Substitutions in a minibinder against a bacterial DUF1844 domain-containing protein

The binder covers a largely helical surface of a bacterial DUF1844 domain-containing protein, running along a helix near the target's N terminus and onto the loop that follows. The binder has 76 residues and meets this surface mainly through its second and third helices. All structures here, and all verdicts on how a substitution affects binding, come from computation rather than measurement.

Target sequence: MSRSEFGKHDHTLLAMISQYQTLAMISLGKIQNPATGDVERDLDQARIFIDILEMLKSKCRHETPADLLRLMDSAVLDLQLNFLDEQKKGAAKPETAADPQEDAGDAATAADEATQGGAES

Starting binder: SDSPTLKKLKRQVKRLKREALRKGNENAMTVVNAAEWLVTVLEVEERSPQATPASIQFIVRAIRLQIRVIEKELAQ

Folding the sequences together gives this model.
Amino acid sequence: MSRSEFGKHDHTLLAMISQYQTLAMISLGKIQNPATGDVERDLDQARIFIDILEMLKSKCRHETPADLLRLMDSAVLDLQLNFLDEQKKGAAKPETAADPQEDAGDAATAADEATQGGAES
Amino acid sequence: SDSPTLKKLKRQVKRLKREALRKGNENAMTVVNAAEWLVTVLEVEERSPQATPASIQFIVRAIRLQIRVIEKELAQ
């Protein structure tokens, strides 16, 4: 057990996951931009960072430590949920369509089995 | 003004950076660079009244993960 559980590419991948996940959170407006100290929401940019992580997950499926794959799965899922949440907020509707929020909350939660994956881990 | 957690994380990353440089361990330095950037993100976030416990915990967990990987890489 010579502590070689992560190779050179696994160290690089971990760094990329953490950086792109954080950049996505900044673009979602969940974390301030560290260069400006302001919340700078840009959902098109957030989608790009999420797509990069999804690409990395797909291409790194083999030869990547299981712990790192689980981290990638969790990161992508969390960002997709945060993206949808921010999309609903940022899509200020000029009409009075407030009902989708109520229905979506109940139906989406039940349909996504949130009690199975997110409730207890 | 830095929280106790931020102070500890900053010291840990600085110490690990010195050790990685001294040993010439490039794998560790890759992760150190990511950790340093995340520390900056945490510093800025903690100063903001807009920060939430969730946003703080996200960044803290990310830094701690980097630290664990750096420590294992350097301890071999």
């Amino acid at each position: 057990m010579s502590r070689s559980e992560f190779g050179k590419h696994d160290h690089t991948l971990l760094a990329m996951i953490s950086q792109y996940q954080t950049l996505a959170m900044i673009s979602l407006g969940k974390i301030q931009n560290p260069a400006t100290g302001d919340v700078e929401r840009d959902l098109d940019q957030a989608r790009i960072f999420i797509d990069i992580l999804e690409m990395l997950k797909s291409k790194c499926r083999h030869e990547t430590p299981a712990d790192l794959l689980r981290l990638m799965d969790s990161a992508v899922l969390d960002l997709q949920l945060n993206f949808l949440d921010e999309q609903k907020k940022g899509a200020a509707k000029p009409e009075t369509a407030a009902d989708p929020q109520e229905d979506a909350g109940d139906a989406a939660t039940a349909a996504d089995e949130a009690t199975q994956g997110g409730a207890e881990s | 003004s830095d929280s106790p957690t931020l102070k500890k994380l900053k010291r840990q990353v600085k110490r690990l950076k010195r050790e990685a440089l001294r040993k010439g361990n490039e794998n560790a330095m890759t992760v150190v660079n990511a950790a340093e950037w995340l520390v900056t993100v945490l510093e800025v976030e903690e100063r903001s009244p807009q920060a939430t416990p969730a946003s703080i915990q996200f960044i803290v967990r990310a830094i701690r993960l980097q630290i664990r990987v750096i420590e294992k890489e350097l301890a071999q």

Each mutant is compared with the parent sequence, the best design up to that point. Substituted residues always belong to the binder, and the partners they touch belong to the target.

1. Valine 31 to alanine, glutamate 45 to methionine and glutamine 50 to leucine come together. Val31 packs on target His11 and Leu14, Glu45 rests on target Ile31 and hydrogen-bonds to the side chain and backbone of Gln32, and Gln50 grazes Val39. Predicted affinity falls, and no reliable pose emerges. Methionine cannot reproduce glutamate's hydrogen bonds, though any of the three could contribute.

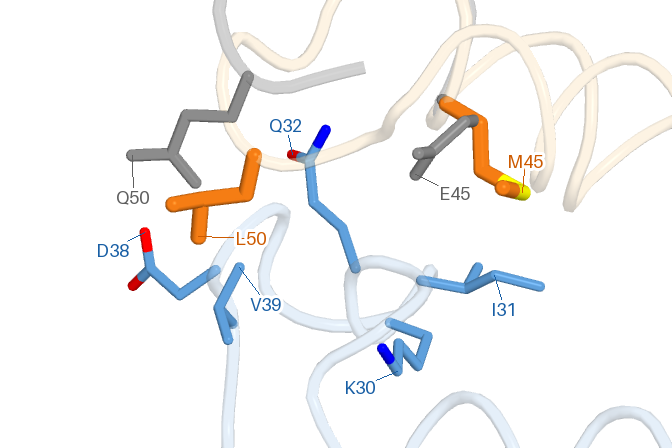
Glutamate 45 to methionine and glutamine 50 to leucine, overlaid on the parent's pose near target Ile31, Gln32 and Val39, with old side chains gray, new ones orange and target residues blue. In every panel, a dashed line is a polar contact in that particular model; some don't hold up in repeat predictions, and the text doesn't count them.

2. Serine 48 to aspartate alters a loop residue that touches and hydrogen-bonds to target Gln32. The substitution is expected to reduce affinity. Its binding mode is uncertain, but a charged acceptor may be a poor substitute for the small hydroxyl.

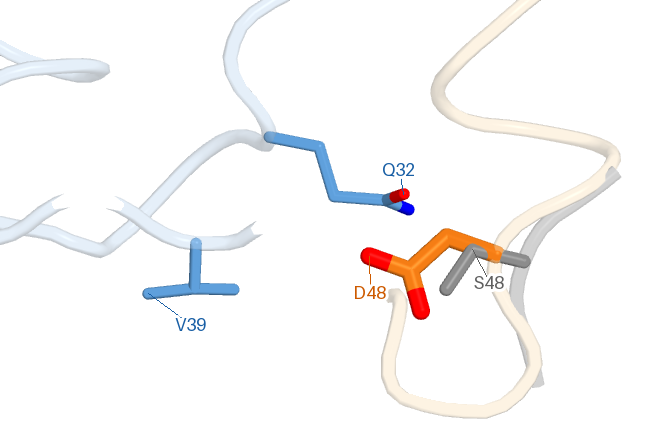
Serine 48 to aspartate, overlaid near target Gln32 and Val39.

3. Glutamate 73 to tyrosine replaces a third-helix residue lying against target His11. Predicted affinity drops, with no dependable placement of the binder. An acid may suit the histidine better than a bulky ring does.

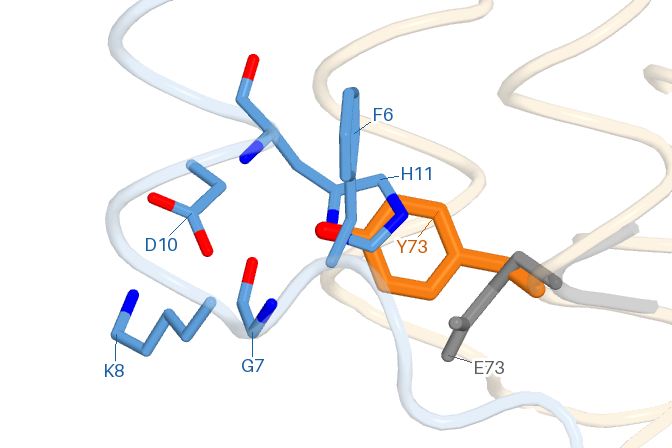
Glutamate 73 to tyrosine, overlaid near target Phe6 and His11.

4. Tryptophan 37 to threonine exchanges a second-helix ring that spans target Gln19, Thr22 and Leu23. Weaker binding is predicted, and the complex is unresolved. Threonine is probably too small to cover that stretch.

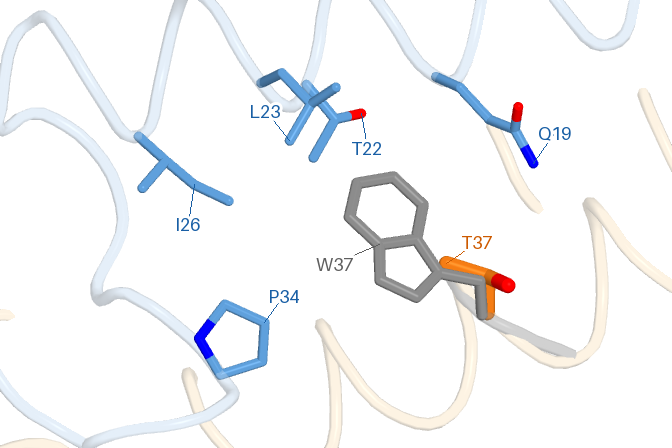
Tryptophan 37 to threonine, overlaid near target Gln19, Thr22 and Leu23.

5. Threonine 30 to isoleucine changes a second-helix residue that only brushes target His11, Thr12 and Ala15. Predicted affinity rises sharply, and this mutant becomes the parent sequence. Ile30 packs on target Lys8 and His11. It keeps threonine's branching next to the backbone while adding nonpolar surface, which likely fills the space against the lysine chain and histidine ring.

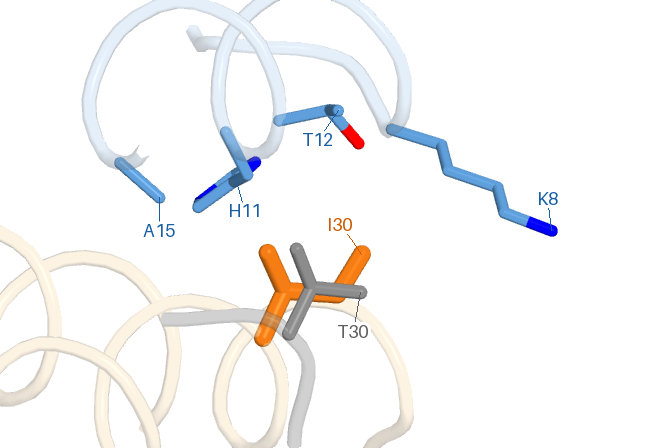
Threonine 30 to isoleucine, with target Lys8, His11, Thr12 and Ala15.

6. Asparagine 27 to aspartate, valine 31 to threonine and valine 69 to tryptophan are combined. Asn27 contacts target Lys8 and His11, Val31 contacts His11 and Leu14, and Val69 contacts Phe6 and Leu14. Predicted affinity falls steeply. Asp27 adds a hydrogen bond to the target's Lys8 backbone, Thr31 trades its packing for a hydrogen bond to His11, and Trp69 also reaches Asp67. The new polar bonds may not repay the nonpolar packing lost at position 31.

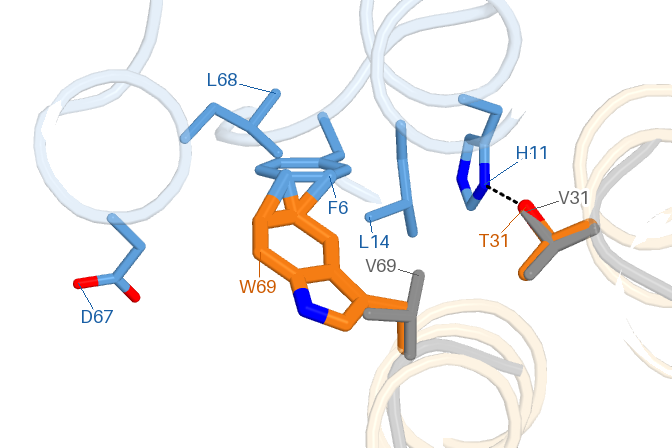
Valine 69 to tryptophan and valine 31 to threonine, with target Phe6, His11, Leu14 and Asp67.

7. Isoleucine 30 to leucine swaps in an isomer where the parent packs on target Lys8 and His11. This is expected to reduce affinity greatly. Leu30 merely skims those residues, along with Thr12 and Ala15. Since threonine also sits loosely here, the site seems to need both isoleucine's shape and its nonpolar character.

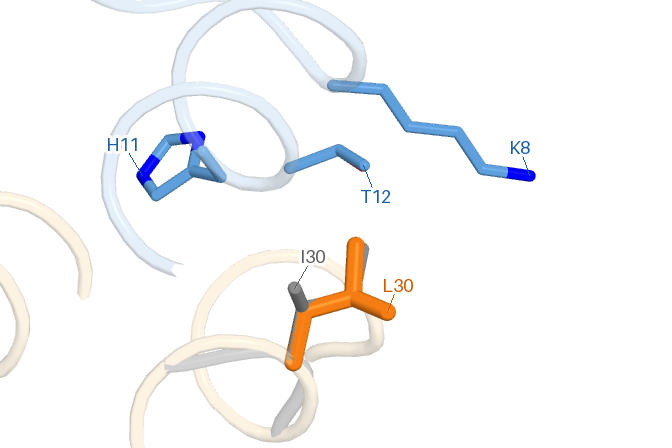
Isoleucine 30 to leucine, superposed beside target Lys8, His11 and Thr12.

8. Glutamate 45 to lysine, phenylalanine 58 to tyrosine and glutamate 73 to arginine are made together. Glu45 bonds to target Gln32, Phe58 sits among target Gln21, Thr22, Met25 and Ile31, and Glu73 touches His11. Predicted affinity plunges, and no trustworthy pose is found. The two charge reversals are plausible causes, so tyrosine cannot be judged separately.

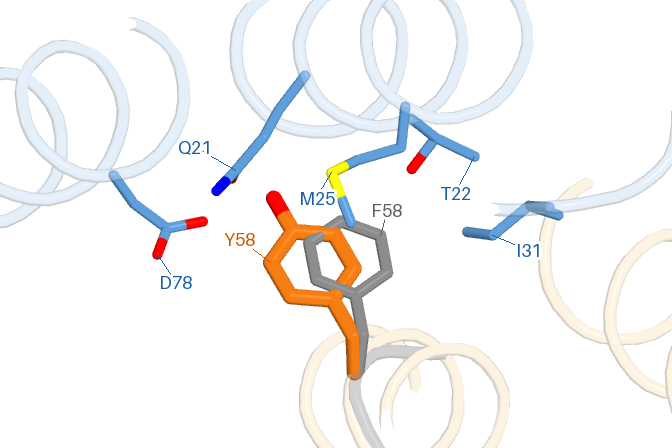
Phenylalanine 58 to tyrosine, overlaid near target Gln21, Thr22, Met25 and Ile31.

9. Glutamate 45 to alanine trims the side chain that meets target Ile31 and Gln32. A large loss of affinity is predicted, and the binder's position becomes uncertain. With nothing else changed, this suggests that the carboxylate anchors the binder to the target loop.

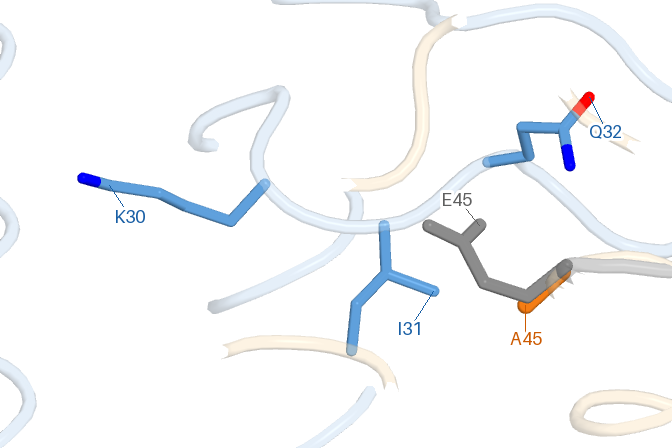
Glutamate 45 to alanine, overlaid near target Ile31 and Gln32.

10. Phenylalanine 58 to isoleucine, leucine 65 to methionine and glutamate 73 to aspartate all lie in the third helix. Phe58 covers the target patch around Met25, Leu65 packs on Leu14 and Leu71, and Glu73 meets His11. Predicted affinity is much lower. Ile58 only grazes target Met25, and Met65 scarcely reaches Leu14. Asp73 hydrogen-bonds to His11 and binder Gln66 gains contact with Leu14, apparently too little to offset the lost packing.

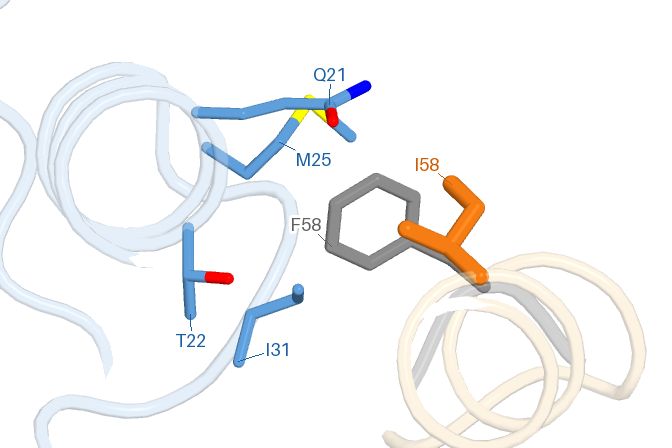
Phenylalanine 58 to isoleucine, with target Gln21, Thr22, Met25 and Ile31.

11. Asparagine 27 to glutamine lengthens a second-helix amide resting on target Lys8 and His11. Predicted affinity falls markedly. Gln27 touches the same residues, so the contacts do not explain the result.

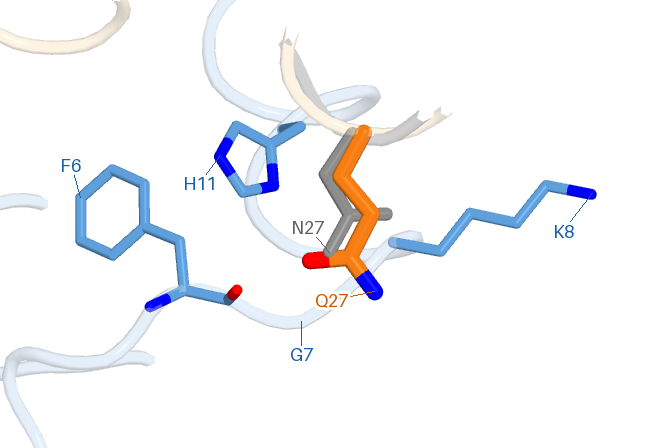
Asparagine 27 to glutamine, superposed beside target Lys8 and His11.

12. Glutamate 45 to asparagine accompanies glutamine 66 to lysine and valine 69 to leucine. The original residues bond to target Gln32, bond to Ser18, and pack on Phe6 and Leu14, respectively. The mutant is expected to bind far more weakly and has no well-defined pose. Asparagine may be too short to reach Gln32, though its effect is not isolated.

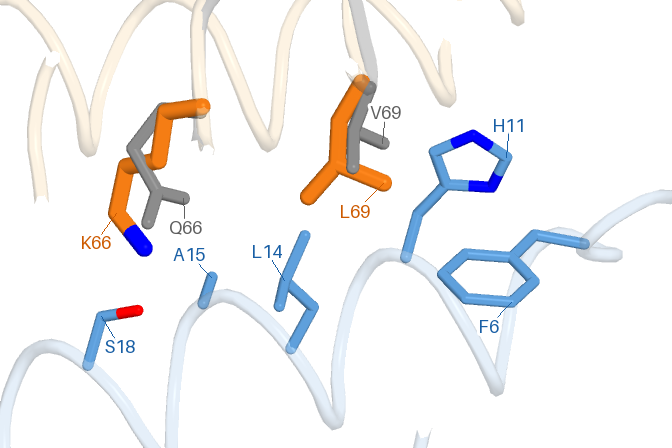
Valine 69 to leucine and glutamine 66 to lysine, overlaid near target Phe6, Leu14 and Ser18.

13. Valine 31 to tyrosine enlarges a residue tucked against target His11 and Leu14. Predicted affinity drops steeply, without a credible bound arrangement. The ring probably crowds a space that valine already fills.

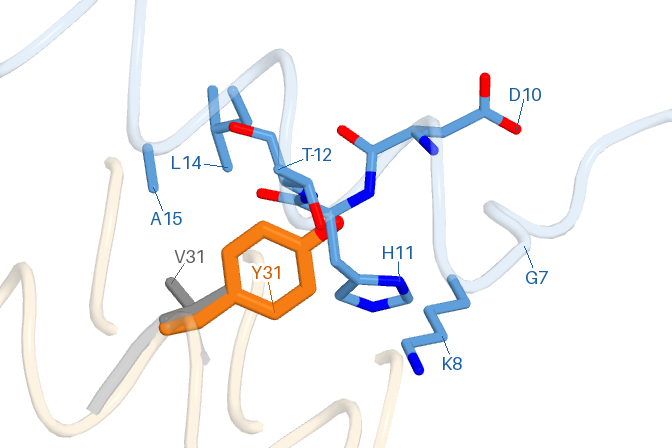
Valine 31 to tyrosine, overlaid near target His11 and Leu14.

14. Serine 55 to tryptophan, phenylalanine 58 to histidine and valine 69 to asparagine remodel the third helix. Ser55 brushes target Lys30 and Ile31, Phe58 occupies the Met25 patch, and Val69 contacts Phe6 and Leu14. Predicted affinity falls greatly. The binder adopts a different pose, with Trp55 on target Phe6, Asp67, Leu68 and Leu71, His58 touching Phe6 and bonding to His11, and Asn69 lacking a steady partner. Making two nonpolar contact residues polar may undermine the original fit.

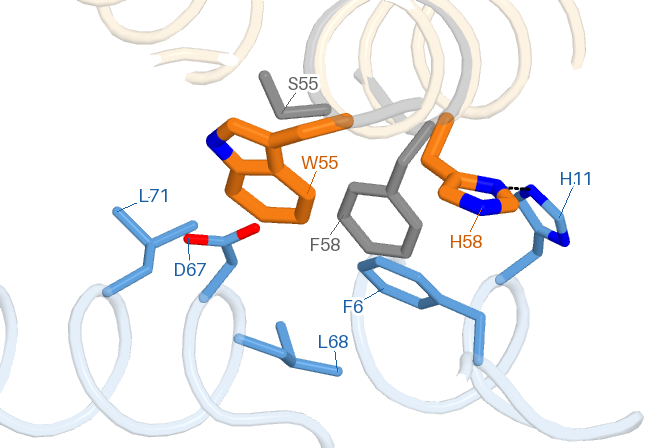
Phenylalanine 58 to histidine and serine 55 to tryptophan, superposed beside target Phe6, His11 and Leu71.

15. Asparagine 27 to serine, alanine 34 to leucine and leucine 38 to phenylalanine alter the second helix. Asn27 touches target Lys8 and His11, Ala34 touches Ala15, and Leu38 touches Thr22. Together they are expected to reduce affinity substantially. Ser27 retains only His11, Leu34 extends to Ser18 and Gln19, and Phe38 adds Ser18. Binder Glu26 gains a salt bridge to target Lys8, but binder Val41 leaves Thr22 and Gln66 loses its bond to Ser18. The added bulk may wedge the helices apart.

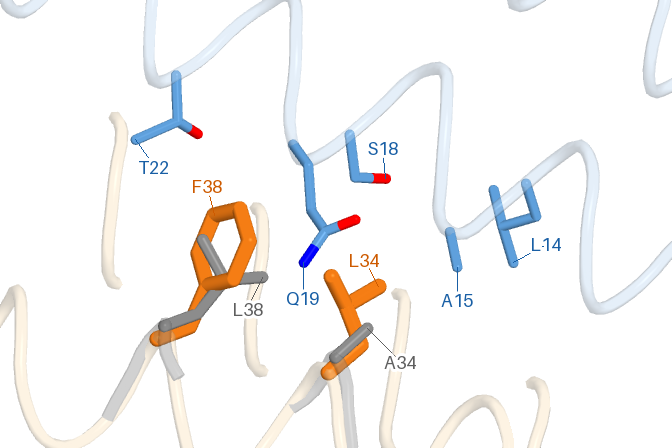
Alanine 34 to leucine and leucine 38 to phenylalanine, with target Ala15, Ser18, Gln19 and Thr22.

16. Asparagine 27 to alanine, valine 31 to leucine and tryptophan 37 to phenylalanine are combined. Asn27 and Val31 flank target His11, while Trp37 covers Gln19, Thr22 and Leu23. Predicted affinity declines sharply, and the docking is unreliable. Several close fits may be disturbed at once, with no single cause identifiable.

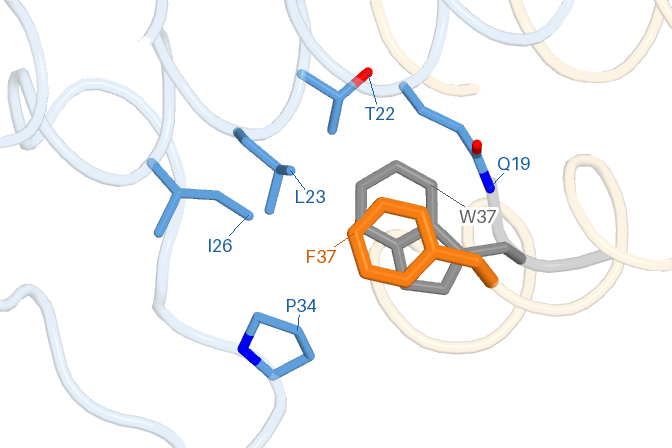
Tryptophan 37 to phenylalanine, with target Gln19, Thr22 and Leu23.

17. Threonine 40 to tyrosine, phenylalanine 58 to tryptophan and glutamine 66 to leucine come together. Thr40 grazes target Pro34, Phe58 fills the Met25 patch, and Gln66 bonds to Ser18. The set is expected to enhance affinity, and it joins Ile30 in the parent sequence. Tyr40 packs on target Pro34 and hydrogen-bonds to its backbone. Trp58 keeps phenylalanine's contacts and adds a hydrogen bond to Asp78, presumably through its ring NH. Leu66 gives up the hydrogen bond but packs on Leu14 and Ser18, while binder Ser48 loses its packing on Gln32. Broader packing likely helps, although the credit cannot be divided.

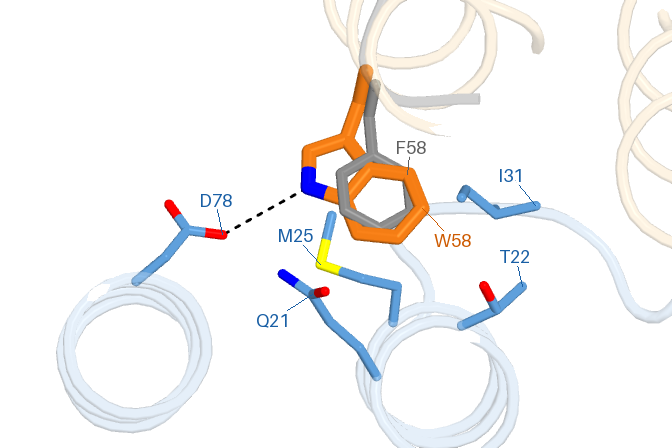
Phenylalanine 58 to tryptophan, with target Gln21, Thr22, Met25, Ile31 and Asp78.

18. Glutamate 45 to methionine, now alone, replaces the partner of target Ile31 and Gln32. Predicted affinity falls heavily, and no convincing pose forms. As with alanine, the missing carboxylate is the likely cause, since similar length does not compensate.

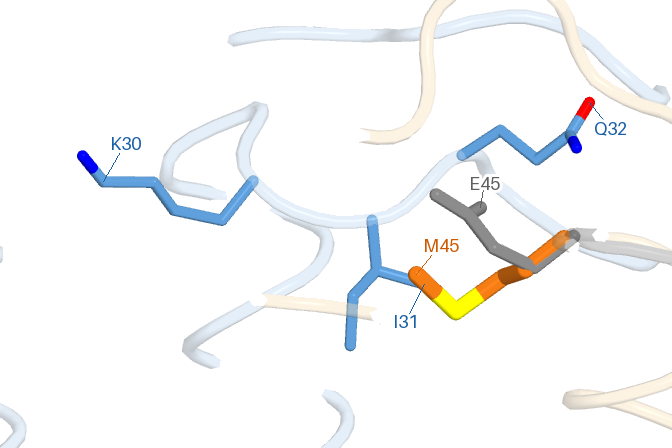
Glutamate 45 to methionine, overlaid near target Ile31 and Gln32.

19. Leucine 38 to phenylalanine, also alone, enlarges the residue on target Thr22. Much weaker binding is predicted. Phe38 again adds Ser18, but binder Trp37 loses target Leu23, and binder Tyr40 loses both its packing and its bond with Pro34. The ring seems to prop its neighbors away from the target.

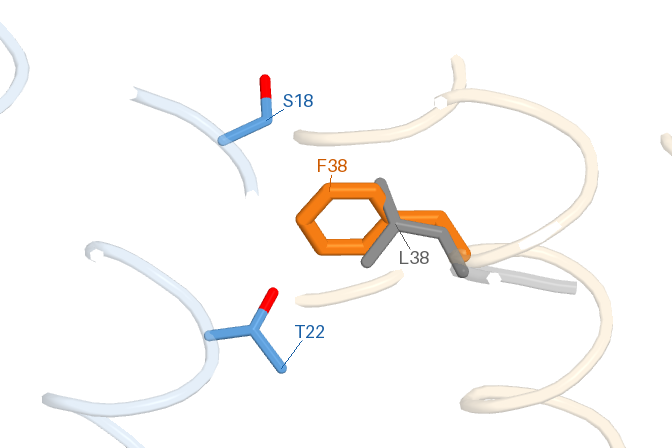
Leucine 38 to phenylalanine, with target Ser18 and Thr22.

The best design overall is mutant 17, carrying Ile30, Tyr40, Trp58 and Leu66. Its interface is modelled with confidence, and its predicted affinity is far above that of the starting binder.

Final binder: SDSPTLKKLKRQVKRLKREALRKGNENAMIVVNAAEWLVYVLEVEERSPQATPASIQWIVRAIRLLIRVIEKELAQ

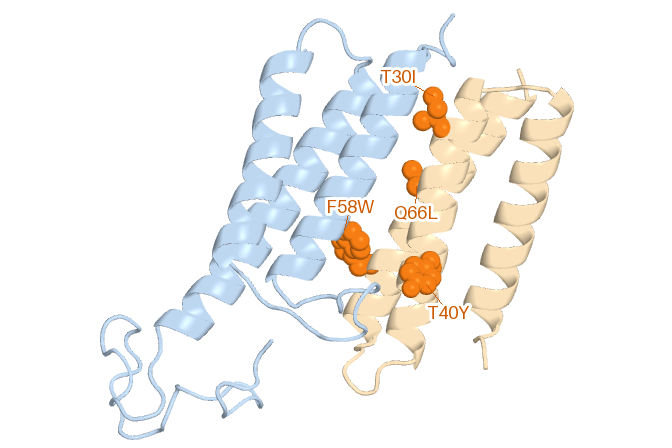
The final complex, with the target pale blue, the binder pale orange and side chains that differ from the start as orange spheres.

Against this target, the predictions favor closely fitted packing along the helix and a polar anchor on the loop. Around target His11, they favor binder Asn27, Ile30, Val31 and Glu73, with shape mattering as much as chemistry. Along the middle of the helix, they favor broad Trp37 beside the more compact Ala34 and Leu38. At target Gln32, they favor the carboxylate of Glu45, as every mutant replacing it is predicted to bind more weakly. Tyr40 on target Pro34, Trp58 between Met25 and Asp78, and Leu66 on Leu14 are favored as a group. The predictions argue against bulky rings at binder positions 31, 38 and 73, a small residue at 37, leucine at 30, glutamine at 27 and aspartate at 48, and against gaining a contact at the expense of neighboring ones.